Designing an antibody Fv against 50S ribosomal protein L18e

Our target is the archaeal 50S ribosomal protein L18e: MEKMKHGPENIQTLKLVTKLNKKKGLWRRVSEILCASRRRRPEMNVGRLARVTKAGDIAVLPGKLLSGGEIGHAVTIGCMGASAAAKKKVEAAKGKVVALAVLFEKHADGKGVRLLK

Our starting Fv, numbered sequentially along each chain, is: VH: DVQLQESGPSLVKPSQTLSLTCSVTGDSITTDFWSWIRKFPGNRLEYMGYVSVSGTTTYNPSLKSRISITRDTSKNQYYLDLNSVTTEDTATYYCANTRGEYWGQGTLVTVSA VL: DIVLTQSPATLSVTPGNSVSLSCRASQSVGAQLHWYQQKSHESPRLLIKFANRRASGIPSRFSGSGSGTDFTLSINSVETEDFGMYFCQQLKSSSETFGGGTKLEIK

In silico complex, binder last:
Amino acid sequence: MEKMKHGPENIQTLKLVTKLNKKKGLWRRVSEILCASRRRRPEMNVGRLARVTKAGDIAVLPGKLLSGGEIGHAVTIGCMGASAAAKKKVEAAKGKVVALAVLFEKHADGKGVRLLK
Amino acid sequence: DVQLQESGPSLVKPSQTLSLTCSVTGDSITTDFWSWIRKFPGNRLEYMGYVSVSGTTTYNPSLKSRISITRDTSKNQYYLDLNSVTTEDTATYYCANTRGEYWGQGTLVTVSA
Amino acid sequence: DIVLTQSPATLSVTPGNSVSLSCRASQSVGAQLHWYQQKSHESPRLLIKFANRRASGIPSRFSGSGSGTDFTLSINSVETEDFGMYFCQQLKSSSETFGGGTKLEIK
Repeated sequence: MEKMKHGPENIQTLKLVTKLNKKKGLWRRVSEILCASRRRRPEMNVGRLARVTKAGDIAVLPGKLLSGGEIGHAVTIGCMGASAAAKKKVEAAKGKVVALAVLFEKHADGKGVRLLK
Repeated sequence: DVQLQESGPSLVKPSQTLSLTCSVTGDSITTDFWSWIRKFPGNRLEYMGYVSVSGTTTYNPSLKSRISITRDTSKNQYYLDLNSVTTEDTATYYCANTRGEYWGQGTLVTVSA
Repeated sequence: DIVLTQSPATLSVTPGNSVSLSCRASQSVGAQLHWYQQKSHESPRLLIKFANRRASGIPSRFSGSGSGTDFTLSINSVETEDFGMYFCQQLKSSSETFGGGTKLEIK
């Protein structure tokens, strides 16, 4: 698959990966996933997010959140992207979908953050 | 860090609209859910409503015909309008993020003729 | 609306002793329950989020437990700074509600 990109997201992704790669543990592993092929980046439906998380969890998905299924508890999730429907479902359960960079800024030590694949 | 400050009148006459402002500093209001809560004499707390990250509002059904919560992202403020107030709306009004991590100091609003 | 019933209404305790405060919901809220402390002339302070997770900066003598309809806030070795009002809040429904509160006072 051709991976030609233009626009600020390419540069912002490179800046993010550089910052994450300087960390140990969780954020280092996130950096490794993002540096691999985009095809290897995980995709996760909201329904699976619900099954693998508990209320109040903080999670990072180094890929895309998709709208399939339902979630009934609050989760804060940082991801590379999310469909509008996925965001609505997470917000309806009083969770938050944030950009992965935003989650990193608030949780740079990685404590209490779960890596989802 | 994140700080919230309520502002507005301390005295409002019956049948008028109570209008309050919450000023938020230290974070953008577009990244969280923001609520209004009030405490009546006698220490009873009442959730009034919130505005979500996406700008969608949800209100306490007991207030739904009288309440409006709006925000101005350029000023980093959000607002409460409560119409047709009575003396039973006398309370201390708080702004807070919905998860309760940050609260304003509260402002006492008295409704009296 | 989901009604939260807190008991006891008032709890008198000597500093150094431990206490438990109860919050009972009229229908299940899962783990979507928070605990707050409010001292005189202060804003509420989040103690426990999502039933059992201490909020940032909260001493380890505070802990929460329970799920569904029955929840407990425990304070081990109460200190003089702990006296005040304690409220539970459910966030499960769109019409969030608070309990009536428990006043913790010095014996």

The structures and changes in binding we discuss are all computed predictions, not measurements.

Under light-chain F50Q, the predicted affinity moves sharply downward. In the parent sequence, this CDR-L2 phenylalanine rests against target A55, G56 and A74. With glutamine, the Fv cannot be placed on the target with any confidence. Such small residues offer mostly backbone and methyl groups, which a flat ring probably covers better than a flexible amide. We keep F50.

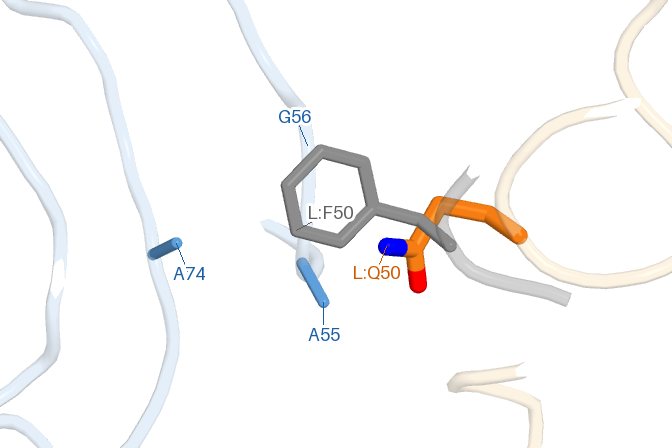
Light-chain F50Q beside target A55, G56 and A74, with the old side chain gray, the new one orange and the target's residues blue. The close-ups each come from a single predicted structure, whose polar contacts are dashed; the text goes by what most predictions agree on, which may be fewer bonds.

The heavy-chain T98L mutant should bind the target more avidly than the parent sequence. The threonine, in CDR-H3, has no lasting contact with the target, whereas leucine lies against target K94. Lysine carries a long hydrocarbon stem beneath its charge, and covering that stem plausibly explains the gain. T98L joins the parent sequence.

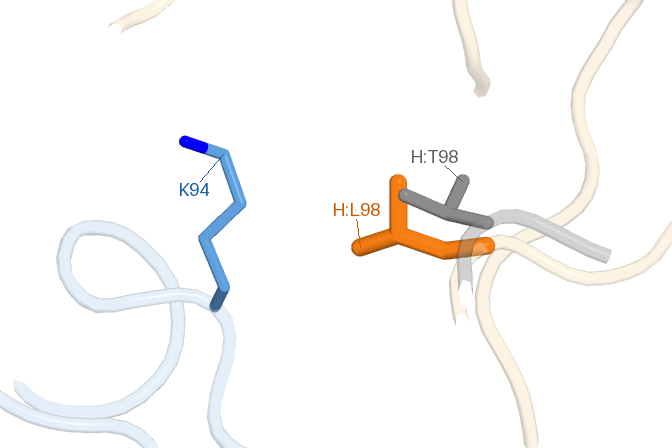
Heavy-chain T98L with target K94.

If we introduce heavy-chain R99E, what we expect to see is steady binding. This CDR-H3 arginine hydrogen-bonds to target T76 and the backbone of target K94, but it also puts a positive charge near target K96. Glutamate gives up those bonds and only grazes K96, forming no salt bridge. The lost bonds and the relieved repulsion may roughly cancel. We stay with arginine.

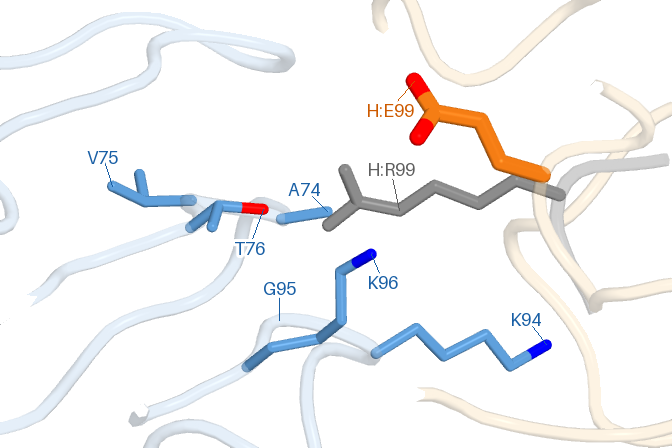
Heavy-chain R99E with target A74, V75, T76 and K94 to K96.

For the heavy-chain D32Q variant, the predicted affinity declines steeply. The aspartate, in CDR-H1, forms a salt bridge with target K96, which the neutral glutamine hardly reaches. Elsewhere, light-chain Q32 gains a hydrogen bond to the backbone of target A74, and heavy-chain R99 is no longer close to K96, but these changes evidently do not compensate. The charge pair appears important, and D32 stays.

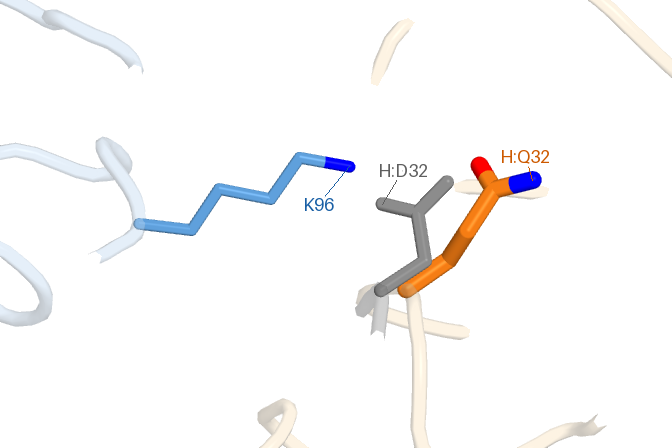
Heavy-chain D32Q with target K96.

The variant combining heavy-chain S54R, heavy-chain L98D and light-chain Q32T probably binds the target much worse. In the parent sequence, S54 in CDR-H2 hydrogen-bonds to target E91, L98 covers target K94, and Q32 in CDR-L1 brushes target A55, H73, A74 and A93. The variant has no reliable binding geometry, so we cannot inspect its contacts. Arginine might crowd a site that suits serine, and aspartate removes a hydrophobic contact, but we cannot assign the loss to any one mutation. All three are dropped.

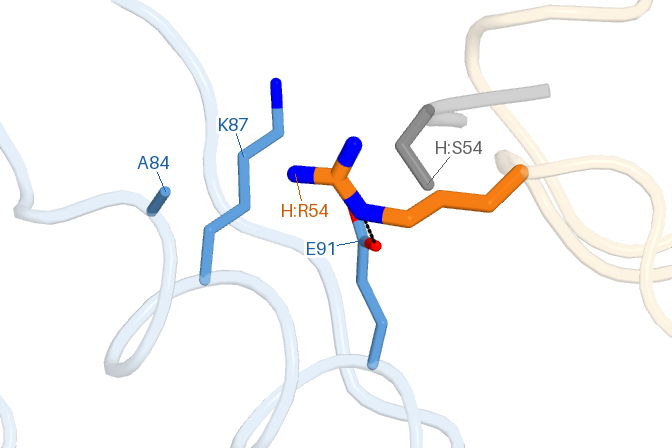
Heavy-chain S54R with target A84, K87 and E91.

Under light-chain L91P, the modelled affinity moves downward. This CDR-L3 position hydrogen-bonds through its backbone to target K94, and that bond survives with proline. The differences lie nearby. Heavy-chain R99 loses its bond to the K94 backbone, light-chain F50 comes off target A74, and light-chain R53 comes off target G56, although light-chain Q32 gains contact with target A55. Proline's rigid ring may shift how the surrounding loops sit. We retain leucine.

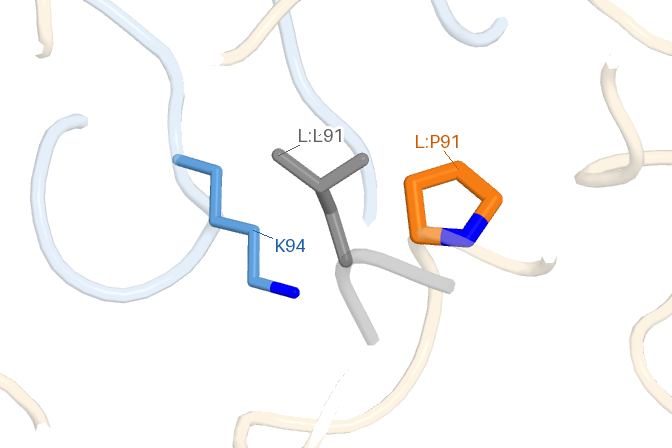
Light-chain L91P with target K94.

The light-chain F50L mutant should bind far less avidly than the parent sequence. Of the phenylalanine's partners, leucine keeps target A55 but loses G56 and A74. Light-chain R53 also loses its contact with G56 and its salt bridge to target D57, and heavy-chain R99 loses its bond to the target K94 backbone. A new backbone hydrogen bond from heavy-chain T31 to target K96 does not offset this. Hydrophobicity alone seems insufficient here, and we keep the broad ring.

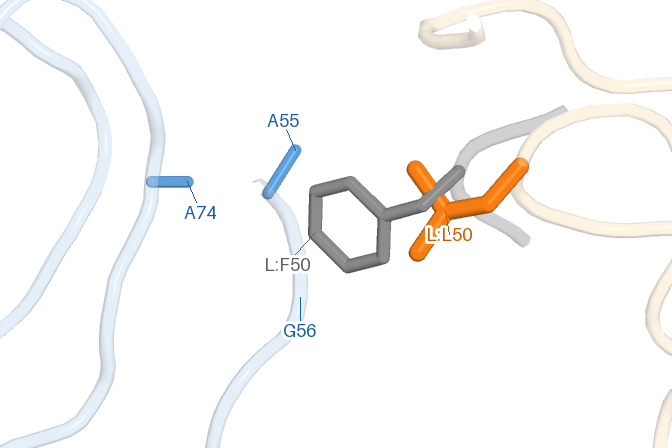
Light-chain F50L with target A55, G56 and A74.

If we introduce heavy-chain Y50P together with light-chain Q32T and K92T, the prediction is much looser binding. In the parent sequence, Y50 in CDR-H2 leans on target K94, Q32 lightly meets the surface around target A74, and K92 in CDR-L3 hydrogen-bonds to the backbone of target G72. The variant's position on the target is too uncertain to interpret. Proline removes an aromatic contact and could distort the backbone, but the threonines may contribute too. The parent sequence is unchanged.

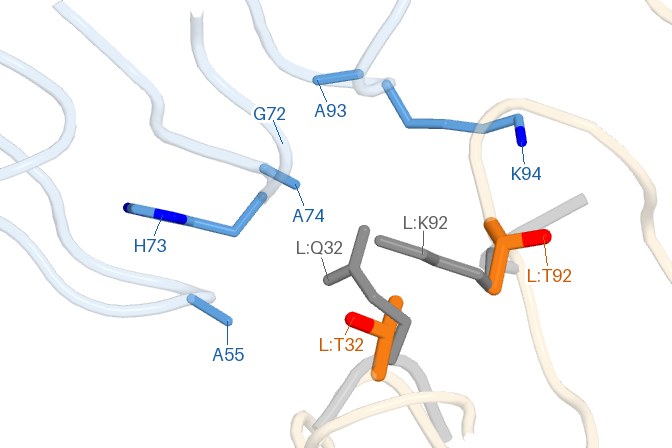
Light-chain Q32T and K92T, laid onto the earlier design's pose, with target A55, G72 to A74, A93 and K94.

For the heavy-chain R99W variant, the predicted affinity improves. Tryptophan gives up arginine's bond to target T76 but still hydrogen-bonds to the target K94 backbone, and its ring settles against target A74 and K96 without bringing a positive charge. Light-chain Q32 now contacts A74 and bonds to the backbones of target A74 and A93, while light-chain L91 loses its bond to K94. Remember that glutamate also removed the positive charge, with no predicted gain. Tryptophan's advantage is therefore likely to lie in covering more surface while keeping the backbone bond. We carry R99W forward.

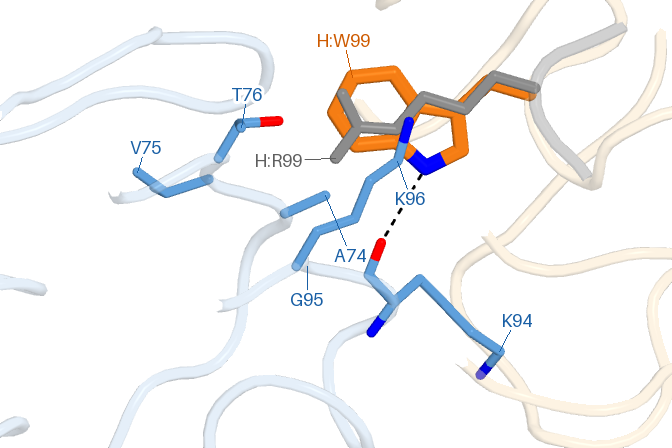
Heavy-chain R99W with target A74, V75, T76 and K94 to K96.

The variant with heavy-chain F33S, heavy-chain T57I and light-chain S95N probably binds the target better. F33, in CDR-H1, lies against target E91, G95 and K96, whereas serine only skims K96. Position 57 in CDR-H2 and position 95 in CDR-L3 make no persistent target contact before or after. The gains appear elsewhere in the heavy chain: T31 makes a backbone hydrogen bond to target K106, S52 meets target E91, and W99 reaches target G56. Removing a bulky ring may let the neighbors settle closer, but no variant separates these mutations, so the credit belongs to the set. All three enter the parent sequence.

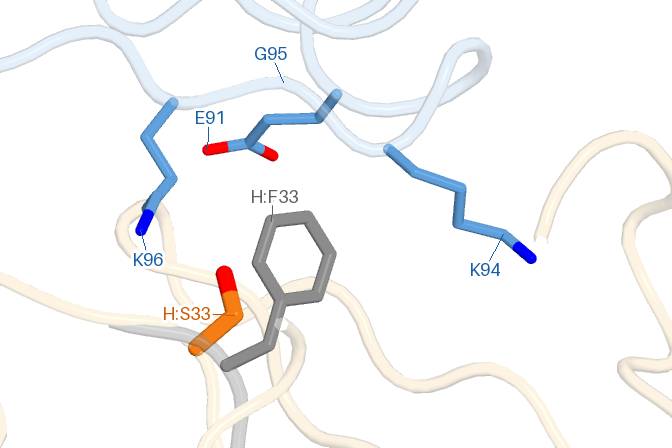
Heavy-chain F33S with target E91, K94, G95 and K96.

Under light-chain E96T, the computed affinity hardly moves. The CDR-L3 glutamate forms a salt bridge with target K94, and threonine makes only a glancing contact. Meanwhile, light-chain L91 comes to rest against K94, and heavy-chain W99 loses contact with target V75. The new packing may compensate for the lost charge pair. Compare this with heavy-chain D32Q, and we see that salt bridges need not be equally valuable. We keep E96.

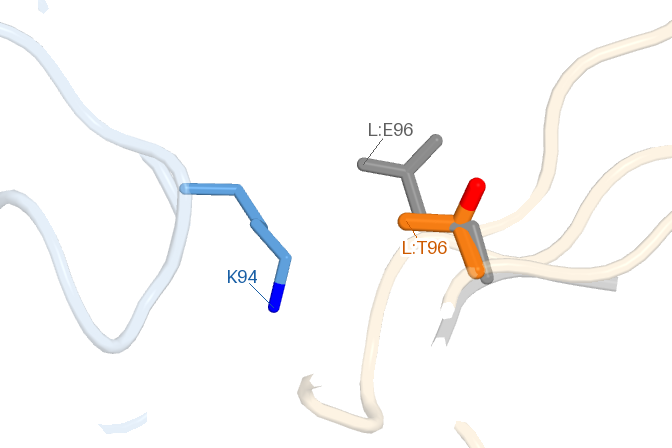
Light-chain E96T with target K94.

The light-chain F50N mutant should bind less avidly than the parent sequence. Asparagine holds on to target A55 but leaves G56 and A74, and heavy-chain W99 loses its contacts with target V75 and K96. The phenylalanine may both cover its own patch and help seat the heavy chain. The mutation is set aside.

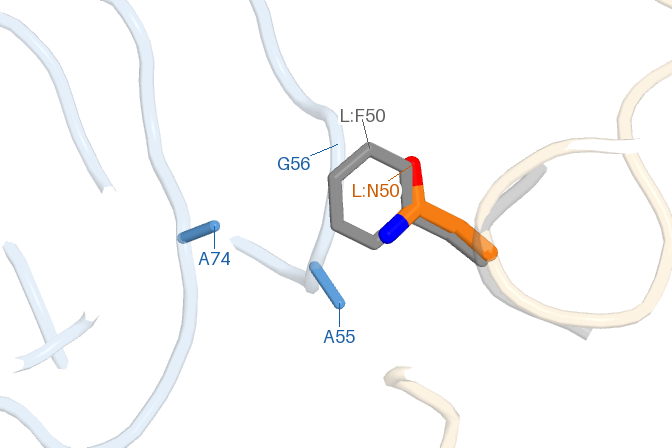
Light-chain F50N with target A55, G56 and A74.

If we introduce light-chain F50S, we again expect looser binding. Serine likewise contacts only target A55, and heavy-chain W99 again comes away from target V75 and K96. Glutamine, leucine, asparagine and serine differ in size and polarity, yet each is predicted to weaken binding, which points to the aromatic face they all lack. F50 remains.

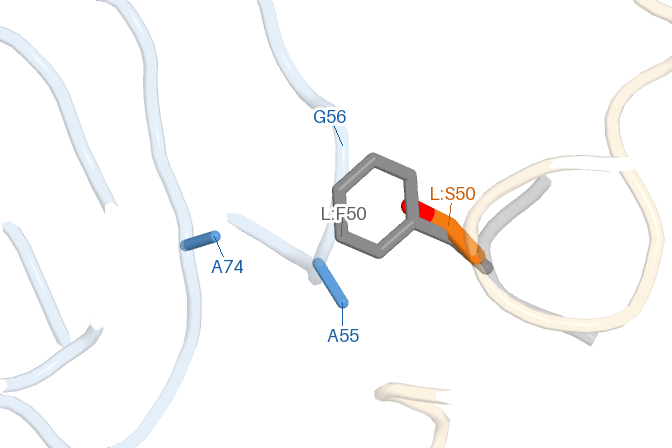
Light-chain F50S with target A55, G56 and A74.

For the light-chain K92L variant, the predicted affinity holds steady. Lysine hydrogen-bonds to the backbone of target G72, while leucine only just reaches target G72 and K94. That bond apparently adds little, perhaps because water satisfies a flexible lysine about as well. We leave K92 in place.

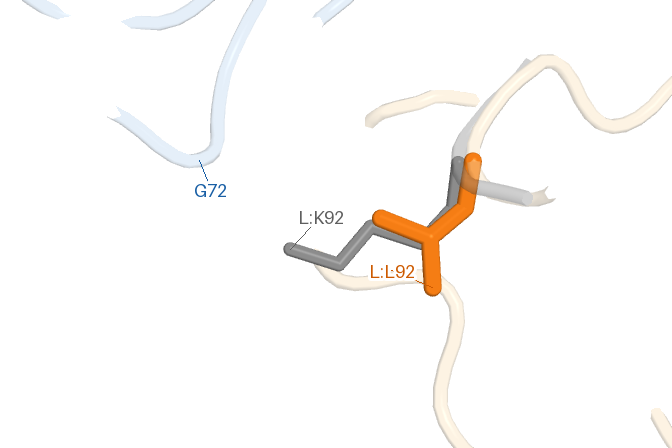
Light-chain K92L with target G72.

The light-chain S93D variant probably binds the target about equally well. Both residues at this CDR-L3 position hydrogen-bond to target K94 through their backbone, and aspartate adds no salt bridge. A contact made by the main chain can plausibly tolerate such a change of side chain. We keep serine.

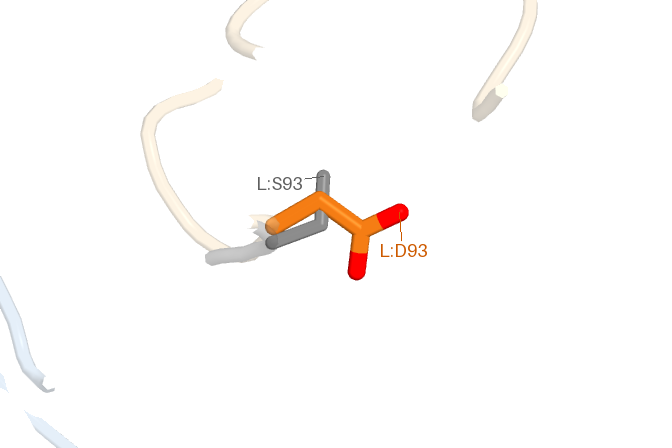
Close-up of light-chain S93D, with no target residue near enough to be drawn.

The best design overall carries heavy-chain F33S, T57I, T98L and R99W, plus light-chain S95N. It has a confidently modelled interface and is predicted to bind far better than the starting Fv.

Its sequence is: VH: DVQLQESGPSLVKPSQTLSLTCSVTGDSITTDSWSWIRKFPGNRLEYMGYVSVSGTITYNPSLKSRISITRDTSKNQYYLDLNSVTTEDTATYYCANLWGEYWGQGTLVTVSA VL: DIVLTQSPATLSVTPGNSVSLSCRASQSVGAQLHWYQQKSHESPRLLIKFANRRASGIPSRFSGSGSGTDFTLSINSVETEDFGMYFCQQLKSSNETFGGGTKLEIK

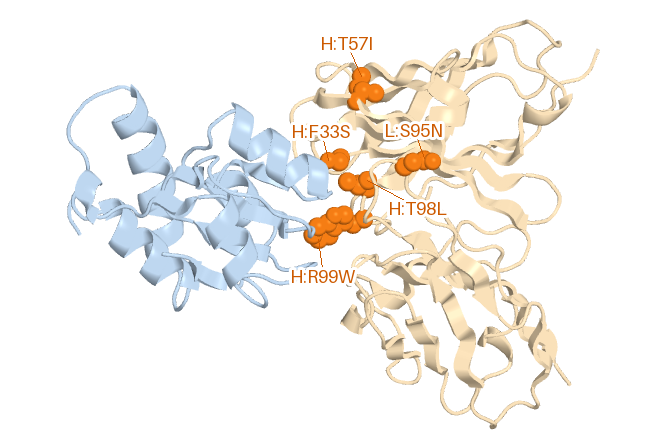
The whole final complex, with the target pale blue, the binder pale orange and the side chains that differ from the start as orange spheres.

So what does this target want? The predictions favor a flat aromatic ring at light-chain 50, over target A55, G56 and A74, and an acidic side chain at heavy-chain 32, paired with target K96. In the heavy chain's CDR-H3, they favor hydrophobic bulk: leucine at 98 against target K94, and tryptophan at 99, spanning target G56, A74, V75 and K96 while bonding to the K94 backbone. A small residue at heavy-chain 33 is favored only as part of its trio.

Around this core, the modelled interface has heavy-chain Y50 against target K94, heavy-chain S52 and S54 bonded to target E91, and light-chain Q32 bonded to target backbone. Salt bridges join heavy-chain D27 to target K106 and light-chain R53 to target D57. None of these residues was mutated alone, so their individual worth is uncertain. Light-chain 92, 93 and 96 each tolerate the single substitution tried.

The predictions argue against giving up the ring at light-chain 50, neutralizing heavy-chain D32 or putting proline at light-chain 91. They also give us no reason to add acids simply because the target has lysines nearby, since neither heavy-chain R99E nor light-chain S93D gains a salt bridge or improves predicted binding.